Changing a nanobody against a Magnetospirillum STAS domain-containing protein

The target is a STAS domain-containing protein from Magnetospirillum: MQYKVQNDGNIALVVLEGQLDFSANDTFEKLLDTLKSSKPAKLVFDLSGLTTIDSVGLGLLYIASEDLQGVPVVLRNPQGYVARLLDLTDASKMFQIERM

The starting binder is this nanobody, numbered sequentially along its chain: QVQLQESGGGLVQPGGSLRLSCAASGSFFLVFRTGWYRQTPGNQRELVATISINGLTRYADSLKGRFTISRENAENTVYLQMNSLKPEDTAIYYCKYQGLDENLIFHRYWGQGTQVTVSS

Structure prediction before any mutation:
């Protein structure tokens, strides 16, 4: 999993690429440390480059929401299998999902 | 439902050691993060240590080198080894589990806390 953080004022835009799964845990936890330090008013994960997500990856997104308590978390442009998994797990009850 | 039970607290002299345990009953599908927090009267709970699903540990900077978090997966138990204890370590210590159930619903659980008192 690779990522790029693009801050736009108090909005943190995180572009994710590759696989959000068990192997991404350490990288994602370090990303969260960075995001907690910047104290954004809104967090956006751009999922357009994300090819796979599993139950561990879904859990990491929940952990982000908990670590940044009070900060809206938006999942933007999930594709293919990732979009399907988010739909099947009712992720829209926990996150705001934005599409094209 | 998951229940957490802390143990191993008590009264100890400065320079002493304690080992805290937090046993989880019930089941998670996946445990992402387990940790220890502590609280003194009139203050918010502060992080002591966490251990991630991959075993990555994190510690509060002021406690680094004196405390060690570890996990025994077969026993659903997390430990906090506390060495070189100081009076300022006096607090109620809580464990926290974060995970998914079999329906992929996220849960966070806190233990009831165990008192650690370090006094001369």
């Amino acid at each position: 999993m690779q990522y790029k953080v693009q801050n736009d004022g108090n909005i943190a835009l995180v572009v994710l690429e590759g696989q959000l799964d068990f192997s991404a845990n350490d990288t994602f936890e370090k990303l969260l440390d960075t995001l907690k330090s910047s104290k954004p008013a809104k967090l956006v994960f751009d999922l357009s480059g994300l090819t796979t997500i599993d139950s561990v990856g879904l859990g990491l997104l929940y952990i982000a929401s908990e670590d940044l308590q009070g900060v809206p978390v938006v999942l933007r442009n999930p594709q293919g299998y990732v979009a399907r998994l988010l739909d099947l797990t009712d992720a829209s009850k926990m996150f705001q999902i934005e599409r094209m | 439902q998951v229940q957490l039970q802390e143990s191993g607290g008590g009264l100890v002299q400065p320079g002493g050691s304690l080992r805290l345990s937090c046993a989880a009953s019930g089941s998670f599908f996946l445990v992402f993060r387990t940790g220890w927090y502590r609280q003194t009267p009139g203050n918010q709970r502060e992080l002591v240590a966490t251990i991630s699903i991959n075993g990555l540990t994190r510690y509060a900077d002021s406690l680094k080198g004196r405390f060690t978090i570890s996990r025994e997966n077969a026993e659903n138990t997390v430990y906090l080894q506390m060495n070189s204890l100081k009076p300022e370590d006096t607090a109620i210590y809580y464990c926290k589990y974060q995970g998914l159930d079999e329906n992929l619903i996220f849960h966070r659980y806190w233990g009831q806390g165990t008192q650690v008192t370090v006094s001369s």

Every structure and outcome here is a computed prediction, and none has been confirmed by experiment.

1. With glutamine 98 changed to glutamate in CDR3, is the binder predicted to hold the target more firmly? No, less firmly. Gln98 rests against the target's Ile63 and hydrogen-bonds to its Glu66. The mutant cannot be placed reliably on the target, so its contacts are unknown. A plausible reading is that glutamate, which lacks the amide's hydrogen-bond donor, is repelled by the negative charge of Glu66. The starting design remains the current lead.

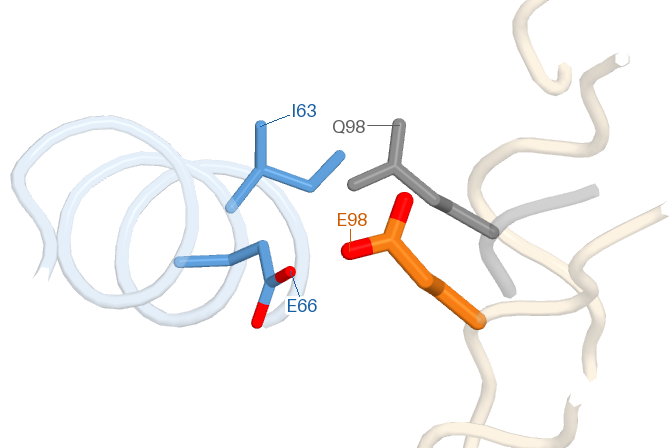
Glutamine 98 to glutamate beside the target's Ile63 and Glu66, with the old side chain gray, the new one orange and target residues blue. The close-ups each come from a single predicted structure, whose polar contacts are dashed; the description keeps to bonds found in a majority of the models.

2. Does changing glutamine 98 to serine make any difference to predicted binding? Essentially none. Ser98 still hydrogen-bonds to the target's Glu66, although it no longer reaches Ile63. Elsewhere, the binder's Leu104 meets the target's Ser55, while CDR2 loses contacts with the target's Phe22, Asn25 and Asp26. A small, neutral polar group seems sufficient at position 98, but the change is not kept.

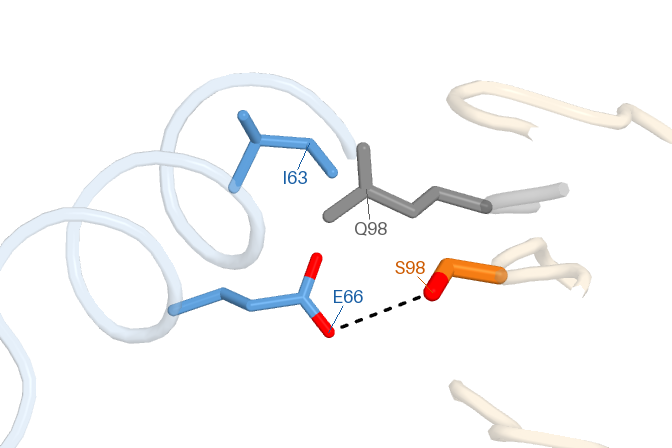
Glutamine 98 to serine, with the target's Ile63 and Glu66.

3. Is the mutant with phenylalanine 106 changed to tyrosine a poorer binder than the current lead? No, it is predicted to be a better one. In CDR3, Phe106 lies against the target's helical residues Tyr62, Ile63 and Glu66. Tyr106 stays against Tyr62 and hydrogen-bonds to Glu66, while both it and the binder's Gln98 lose their packing with Ile63. Offering a hydroxyl to the carboxylate probably outweighs that loss. This mutant becomes the current lead.

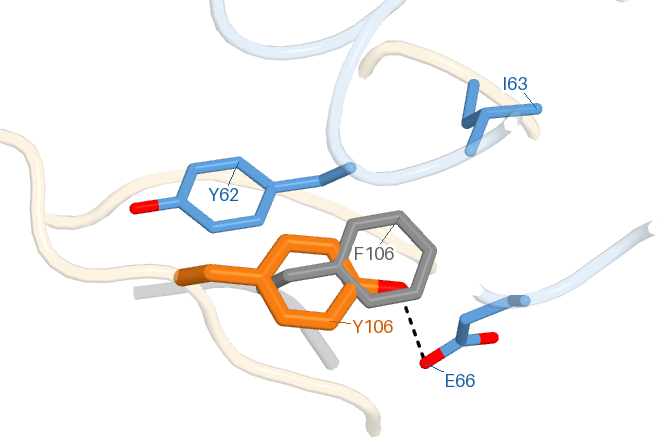
Phenylalanine 106 to tyrosine, with the target's Tyr62, Ile63 and Glu66.

4. Does predicted binding survive the change of arginine 58 to tyrosine intact? No, it weakens. In the current lead, this CDR2 arginine forms salt bridges with the target's Glu29 and Asp33, and also lies along Glu29 and hydrogen-bonds to its backbone. Tyr58 merely leans on Asp33. The binder's Ile53 gains contact with the target's Asn25, but that apparently cannot make up for removing a positive charge from an acidic patch. Arg58 stays.

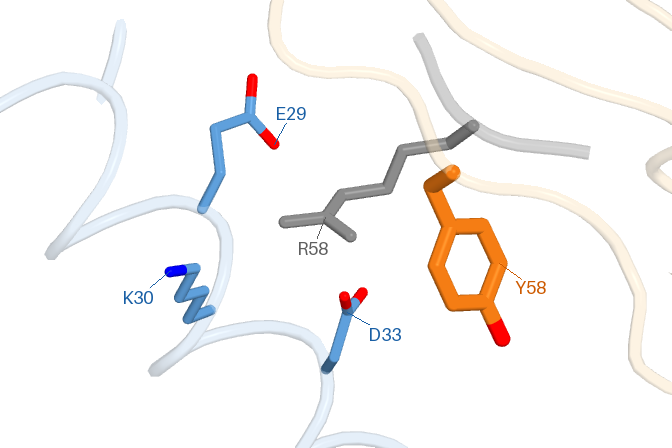
Arginine 58 to tyrosine, with the target's Glu29, Lys30 and Asp33.

5. Weaker or stronger: the binder with phenylalanine 32 changed to leucine? Far stronger, by prediction. From CDR1, Phe32 spreads over the target's Ser55, Val56, Gly59 and Ile63. Leu32 covers just Gly59 and Ile63, and the binder's Leu100 now reaches Gly59 too. Glycine leaves a helix surface open to close approach, so the smaller hydrophobic side chain may let CDR1 and CDR3 settle there together more snugly. The mutant, which also carries Tyr106, becomes the current lead.

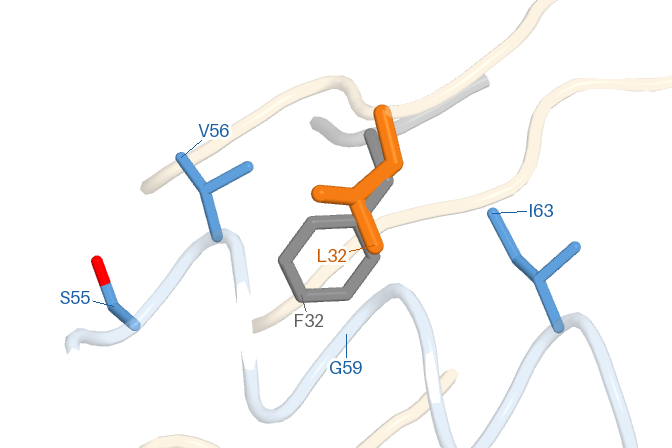
Phenylalanine 32 to leucine, with the target's Ser55, Val56, Gly59 and Ile63.

6. Would changing glutamine 98 to lysine give a firmer predicted hold on the target? No, a looser one. The hydrogen bond from Gln98 to the target's Glu66 gives way to salt bridges with Glu66 and Asp67, and the binder's Tyr106 gains contact with the target's Ile63. These contacts look favorable and do not explain the result. Since glutamate also does worse, partly burying either charge here may be costly. Gln98 stays.

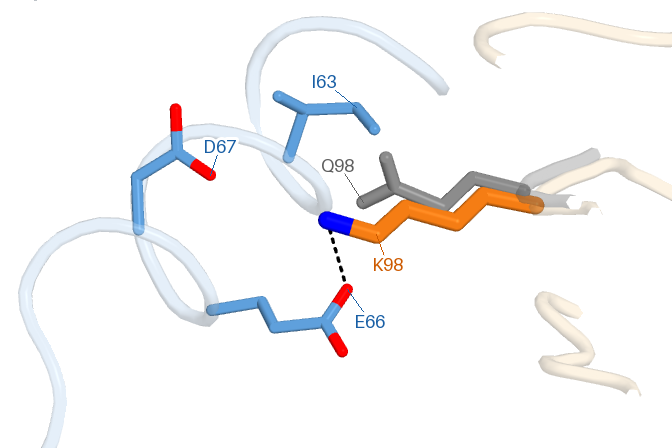
Glutamine 98 to lysine, with the target's Ile63, Glu66 and Asp67.

7. With arginine 33 changed to asparagine, is the mutant expected to bind any differently from the current lead? Yes, far more weakly. Arg33 extends from CDR1 across the target's Ile63 and forms salt bridges with its Glu29 and Asp67. Asn33 only grazes Ile63. Asparagine has neither the length nor the charge to engage those acidic residues, which likely accounts for the large loss. Arg33 is retained.

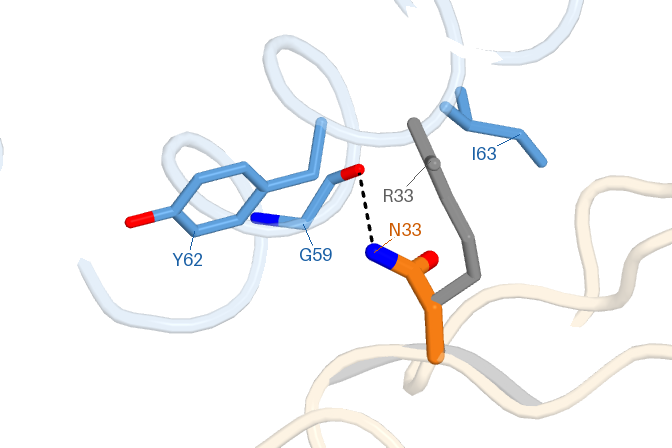
Arginine 33 to asparagine, with the old binder laid onto the new pose and the target's Gly59, Tyr62 and Ile63 drawn.

8. Does changing tyrosine 106 to methionine make a poorer binder? Yes, the prediction is poorer. Tyr106 sits against the target's Tyr62 and Glu66 and hydrogen-bonds to the latter. Met106 touches the target's Tyr62 and Ile63 but has no hydroxyl to offer Glu66. Phenylalanine lacks one too and also trails tyrosine, suggesting that the hydrogen bond matters more here than extra hydrophobic contact. Tyr106 stays.

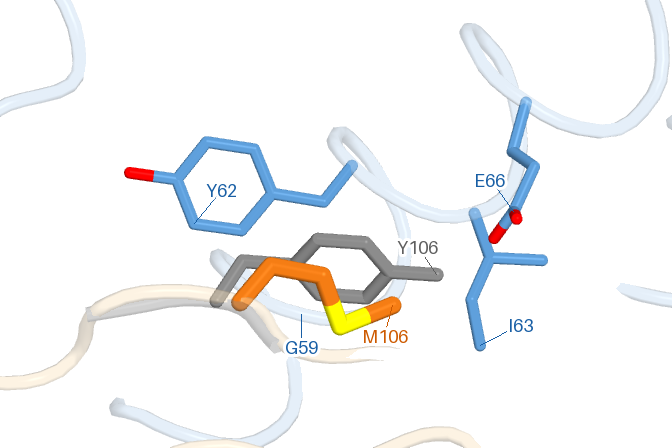
Tyrosine 106 to methionine, with the target's Gly59, Tyr62, Ile63 and Glu66.

9. Does modelled binding survive the change of leucine 100 to glutamate? Yes, essentially intact. Leu100, in CDR3, contacts the target's Ser55, Gly59 and Tyr62. Glu100 remains against Tyr62 and makes a modelled hydrogen bond to the backbone of Gly59, while the binder's Leu104 picks up Ser55. The new contacts seem to balance the old, and the current lead keeps Leu100.

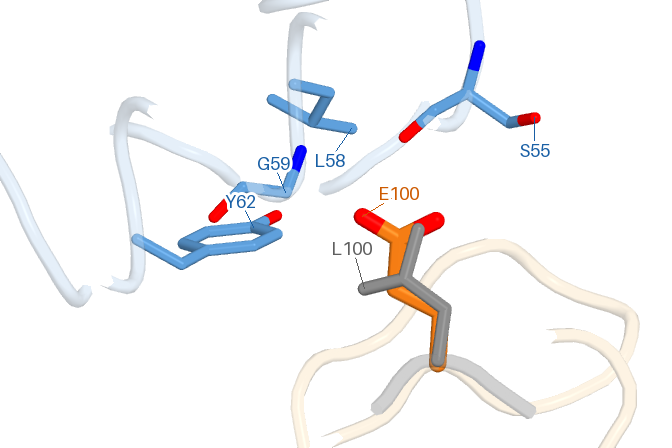
Leucine 100 to glutamate, with the target's Ser55, Leu58, Gly59 and Tyr62.

10. Is predicted binding weaker or stronger with leucine 104 changed to glycine? Weaker. This CDR3 leucine nestles against the target's Leu58 and Thr89, whereas Gly104 only brushes its Ser55. The binder's Ser52, Arg58 and Tyr106 gain contacts, but its Leu30 leaves the target's Ser55 and Val56, and its Asn54 loses a hydrogen bond to the target's Asn25. Lost hydrophobic packing and a more flexible loop may both contribute. Leu104 stays.

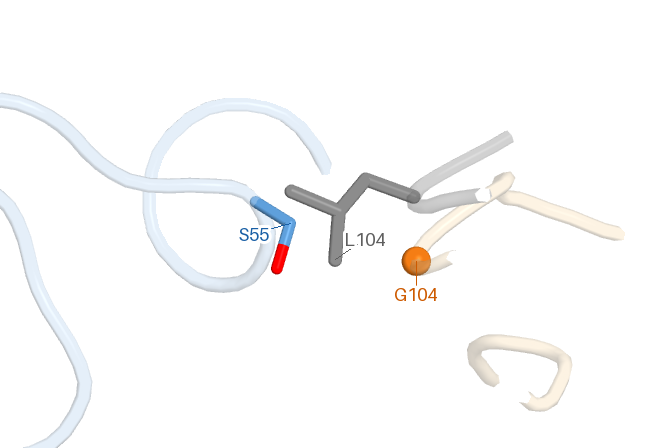
Leucine 104 to glycine, with the old binder laid onto the new pose and the target's Ser55 drawn.

11. With leucine 56 changed to serine, is the binder expected to hold the target more firmly? Yes, more firmly. In CDR2, Leu56 presses a nonpolar side chain against the target's Asp26 and Glu29. Ser56 instead hydrogen-bonds to Asp26. The binder's Ser52 switches its hydrogen bond from the target's Asn25 to Glu29, and the binder's Arg33 loses its salt bridge to Glu29. Small hydroxyl groups appear to suit this acidic stretch of helix. Ser56 joins Leu32 and Tyr106 in the current lead.

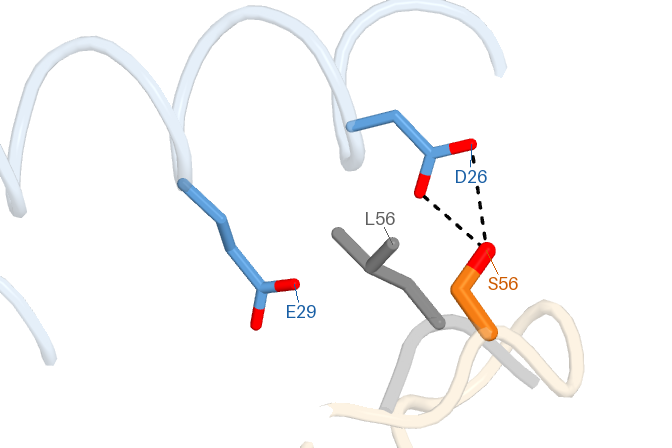
Leucine 56 to serine, with the target's Asp26 and Glu29.

12. Does changing leucine 30 to isoleucine alter predicted binding? No, hardly at all. Leu30, in CDR1, lies against the target's Ser55 and Val56. Ile30 scarcely reaches Ser55, but the binder's Leu104 now contacts that residue. Either this compensates or the packing at position 30 contributes little. The change is not carried forward.

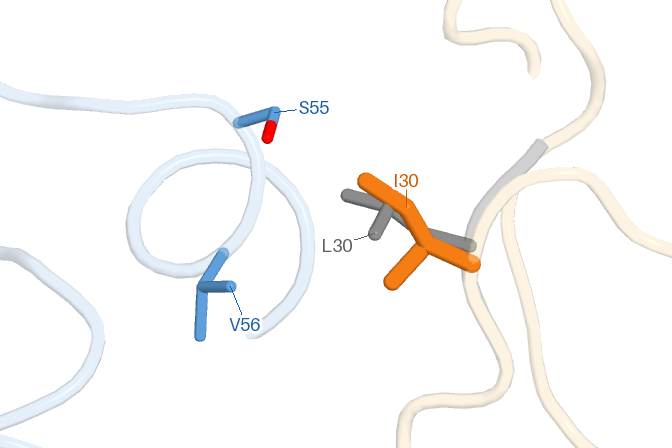
Leucine 30 to isoleucine, with the target's Ser55 and Val56.

13. Is the mutant with serine 52 changed to asparagine a poorer binder than the current lead? Yes, it is predicted to be poorer. Ser52, in CDR2, hydrogen-bonds to the target's Glu29, while Asn52 only skims its Asn25, Asp26 and Glu29. The binder's Arg33 regains its salt bridge to Glu29, yet that is not enough. The larger amide probably cannot adopt the geometry that suits the hydroxyl. Ser52 stays.

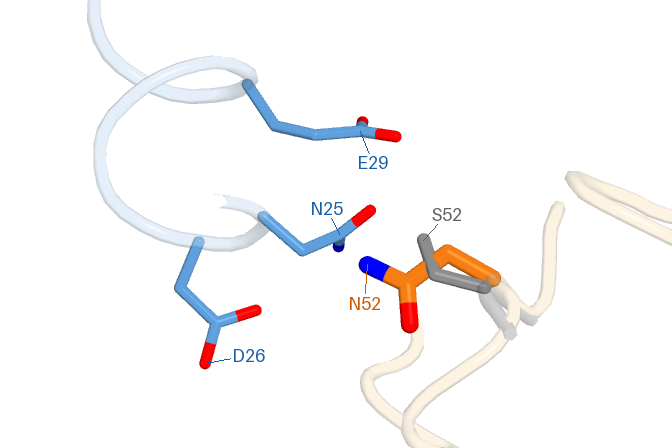
Serine 52 to asparagine, with the target's Asn25, Asp26 and Glu29.

14. Does computed binding come through the change of phenylalanine 28 to leucine intact? Yes, it is about the same. Neither side chain at this CDR1 position makes a lasting contact with the target, so there is presumably little to gain or lose. The current lead keeps Phe28.

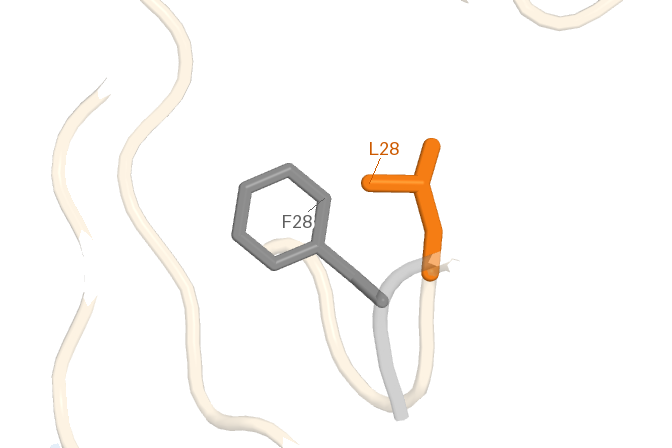
Phenylalanine 28 to leucine, with no target residue close enough to be drawn.

15. Weaker or stronger: glutamine 98 to serine, this time alongside Leu32, Ser56 and Tyr106? Neither, by prediction. Gln98 hydrogen-bonds to the target's Glu66, which Ser98 now only just reaches. The binder's Arg108 also loses its salt bridge to Glu66, while its Tyr106 gains contact with the target's Ile63. Serine is again tolerated, which suggests that a hydrogen bond from position 98 is dispensable in this setting. Gln98 stays.

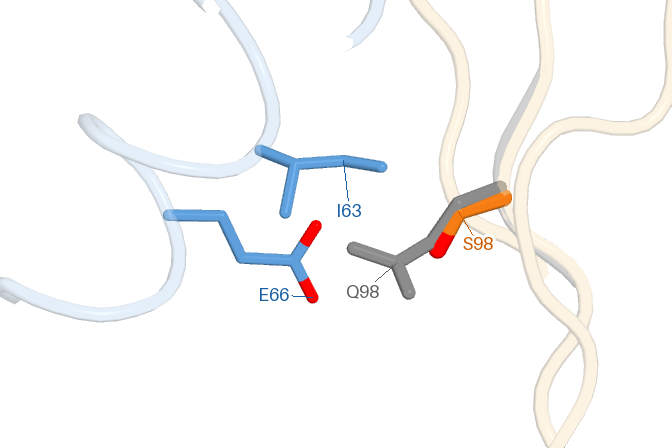
Glutamine 98 to serine, with the target's Ile63 and Glu66.

16. Would changing isoleucine 53 to phenylalanine tighten the binder's predicted hold? No, it is about as firm as before. Ile53, in CDR2, contacts the target's Phe22 and Val56, and Phe53 adds its Asn25. The binder's Arg33 recovers its salt bridge to the target's Glu29, but the binder's Asn54 loses its packing with Phe22 and Asn25. The ring seems largely to take over surface from its neighbor, and the change is not kept.

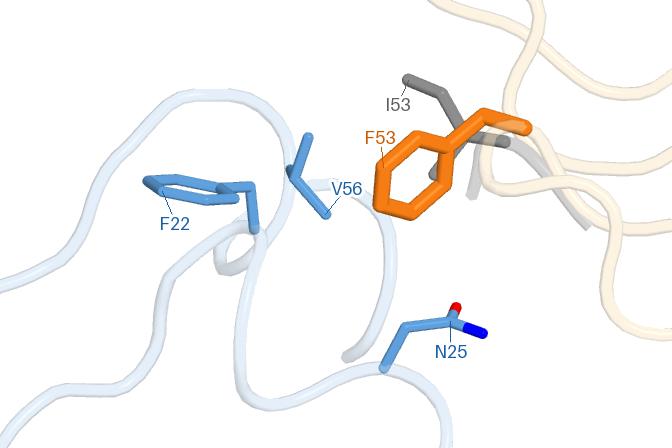
Isoleucine 53 to phenylalanine, with the target's Phe22, Asn25 and Val56.

The best design overall combines phenylalanine 32 to leucine, leucine 56 to serine and phenylalanine 106 to tyrosine, and is predicted to bind far better than the starting nanobody. Its sequence is: QVQLQESGGGLVQPGGSLRLSCAASGSFFLVLRTGWYRQTPGNQRELVATISINGSTRYADSLKGRFTISRENAENTVYLQMNSLKPEDTAIYYCKYQGLDENLIYHRYWGQGTQVTVSS

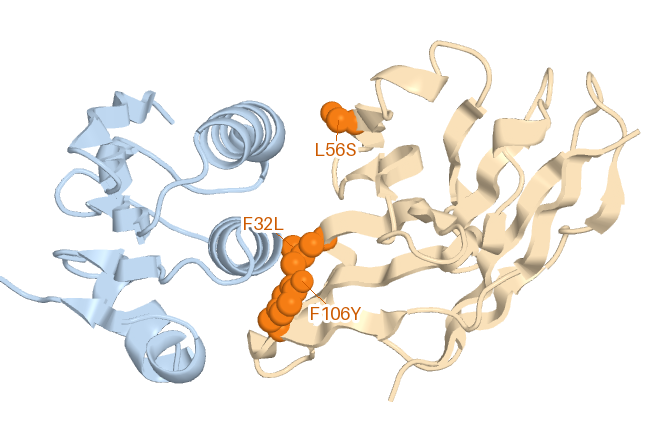
The whole final complex, with the target pale blue, the binder pale orange and the side chains that differ from the start as orange spheres.

The predictions favor a binder that fits hydrophobic side chains to the target's nonpolar helical surface and meets the acidic residues around it with hydroxyls and well-placed arginines. On the nonpolar surface, leucine at binder position 32 suits the target's Gly59 and Ile63 far better than phenylalanine does, and the binder's Leu104 covers the target's Leu58 and Thr89. Either isoleucine or phenylalanine at position 53 serves against the target's Phe22 and Val56.

For the acidic residues, the predictions favor long, positive side chains at binder positions 33 and 58, where arginines pair with the target's Asp67 and Asp33, respectively. Serines at 52 and 56 hydrogen-bond to the target's Glu29 and Asp26, with the binder's Asn54 bonding to the target's Asn25 and Asp26 nearby. Tyrosine at 106 supplies both a ring for the target's Tyr62 and a hydroxyl for its Glu66, which the binder's Lys96, Gln98 and Arg108 also engage.

Binder positions 28, 30 and 100 tolerate the changes tried, and position 98 accepts neutral glutamine or serine. The predictions argue against replacing Arg33 with asparagine or Arg58 with tyrosine, enlarging Ser52 to asparagine, cutting Leu104 back to glycine, or losing the hydroxyl at 106. They also disfavor either charge at 98, even a lysine that forms new salt bridges.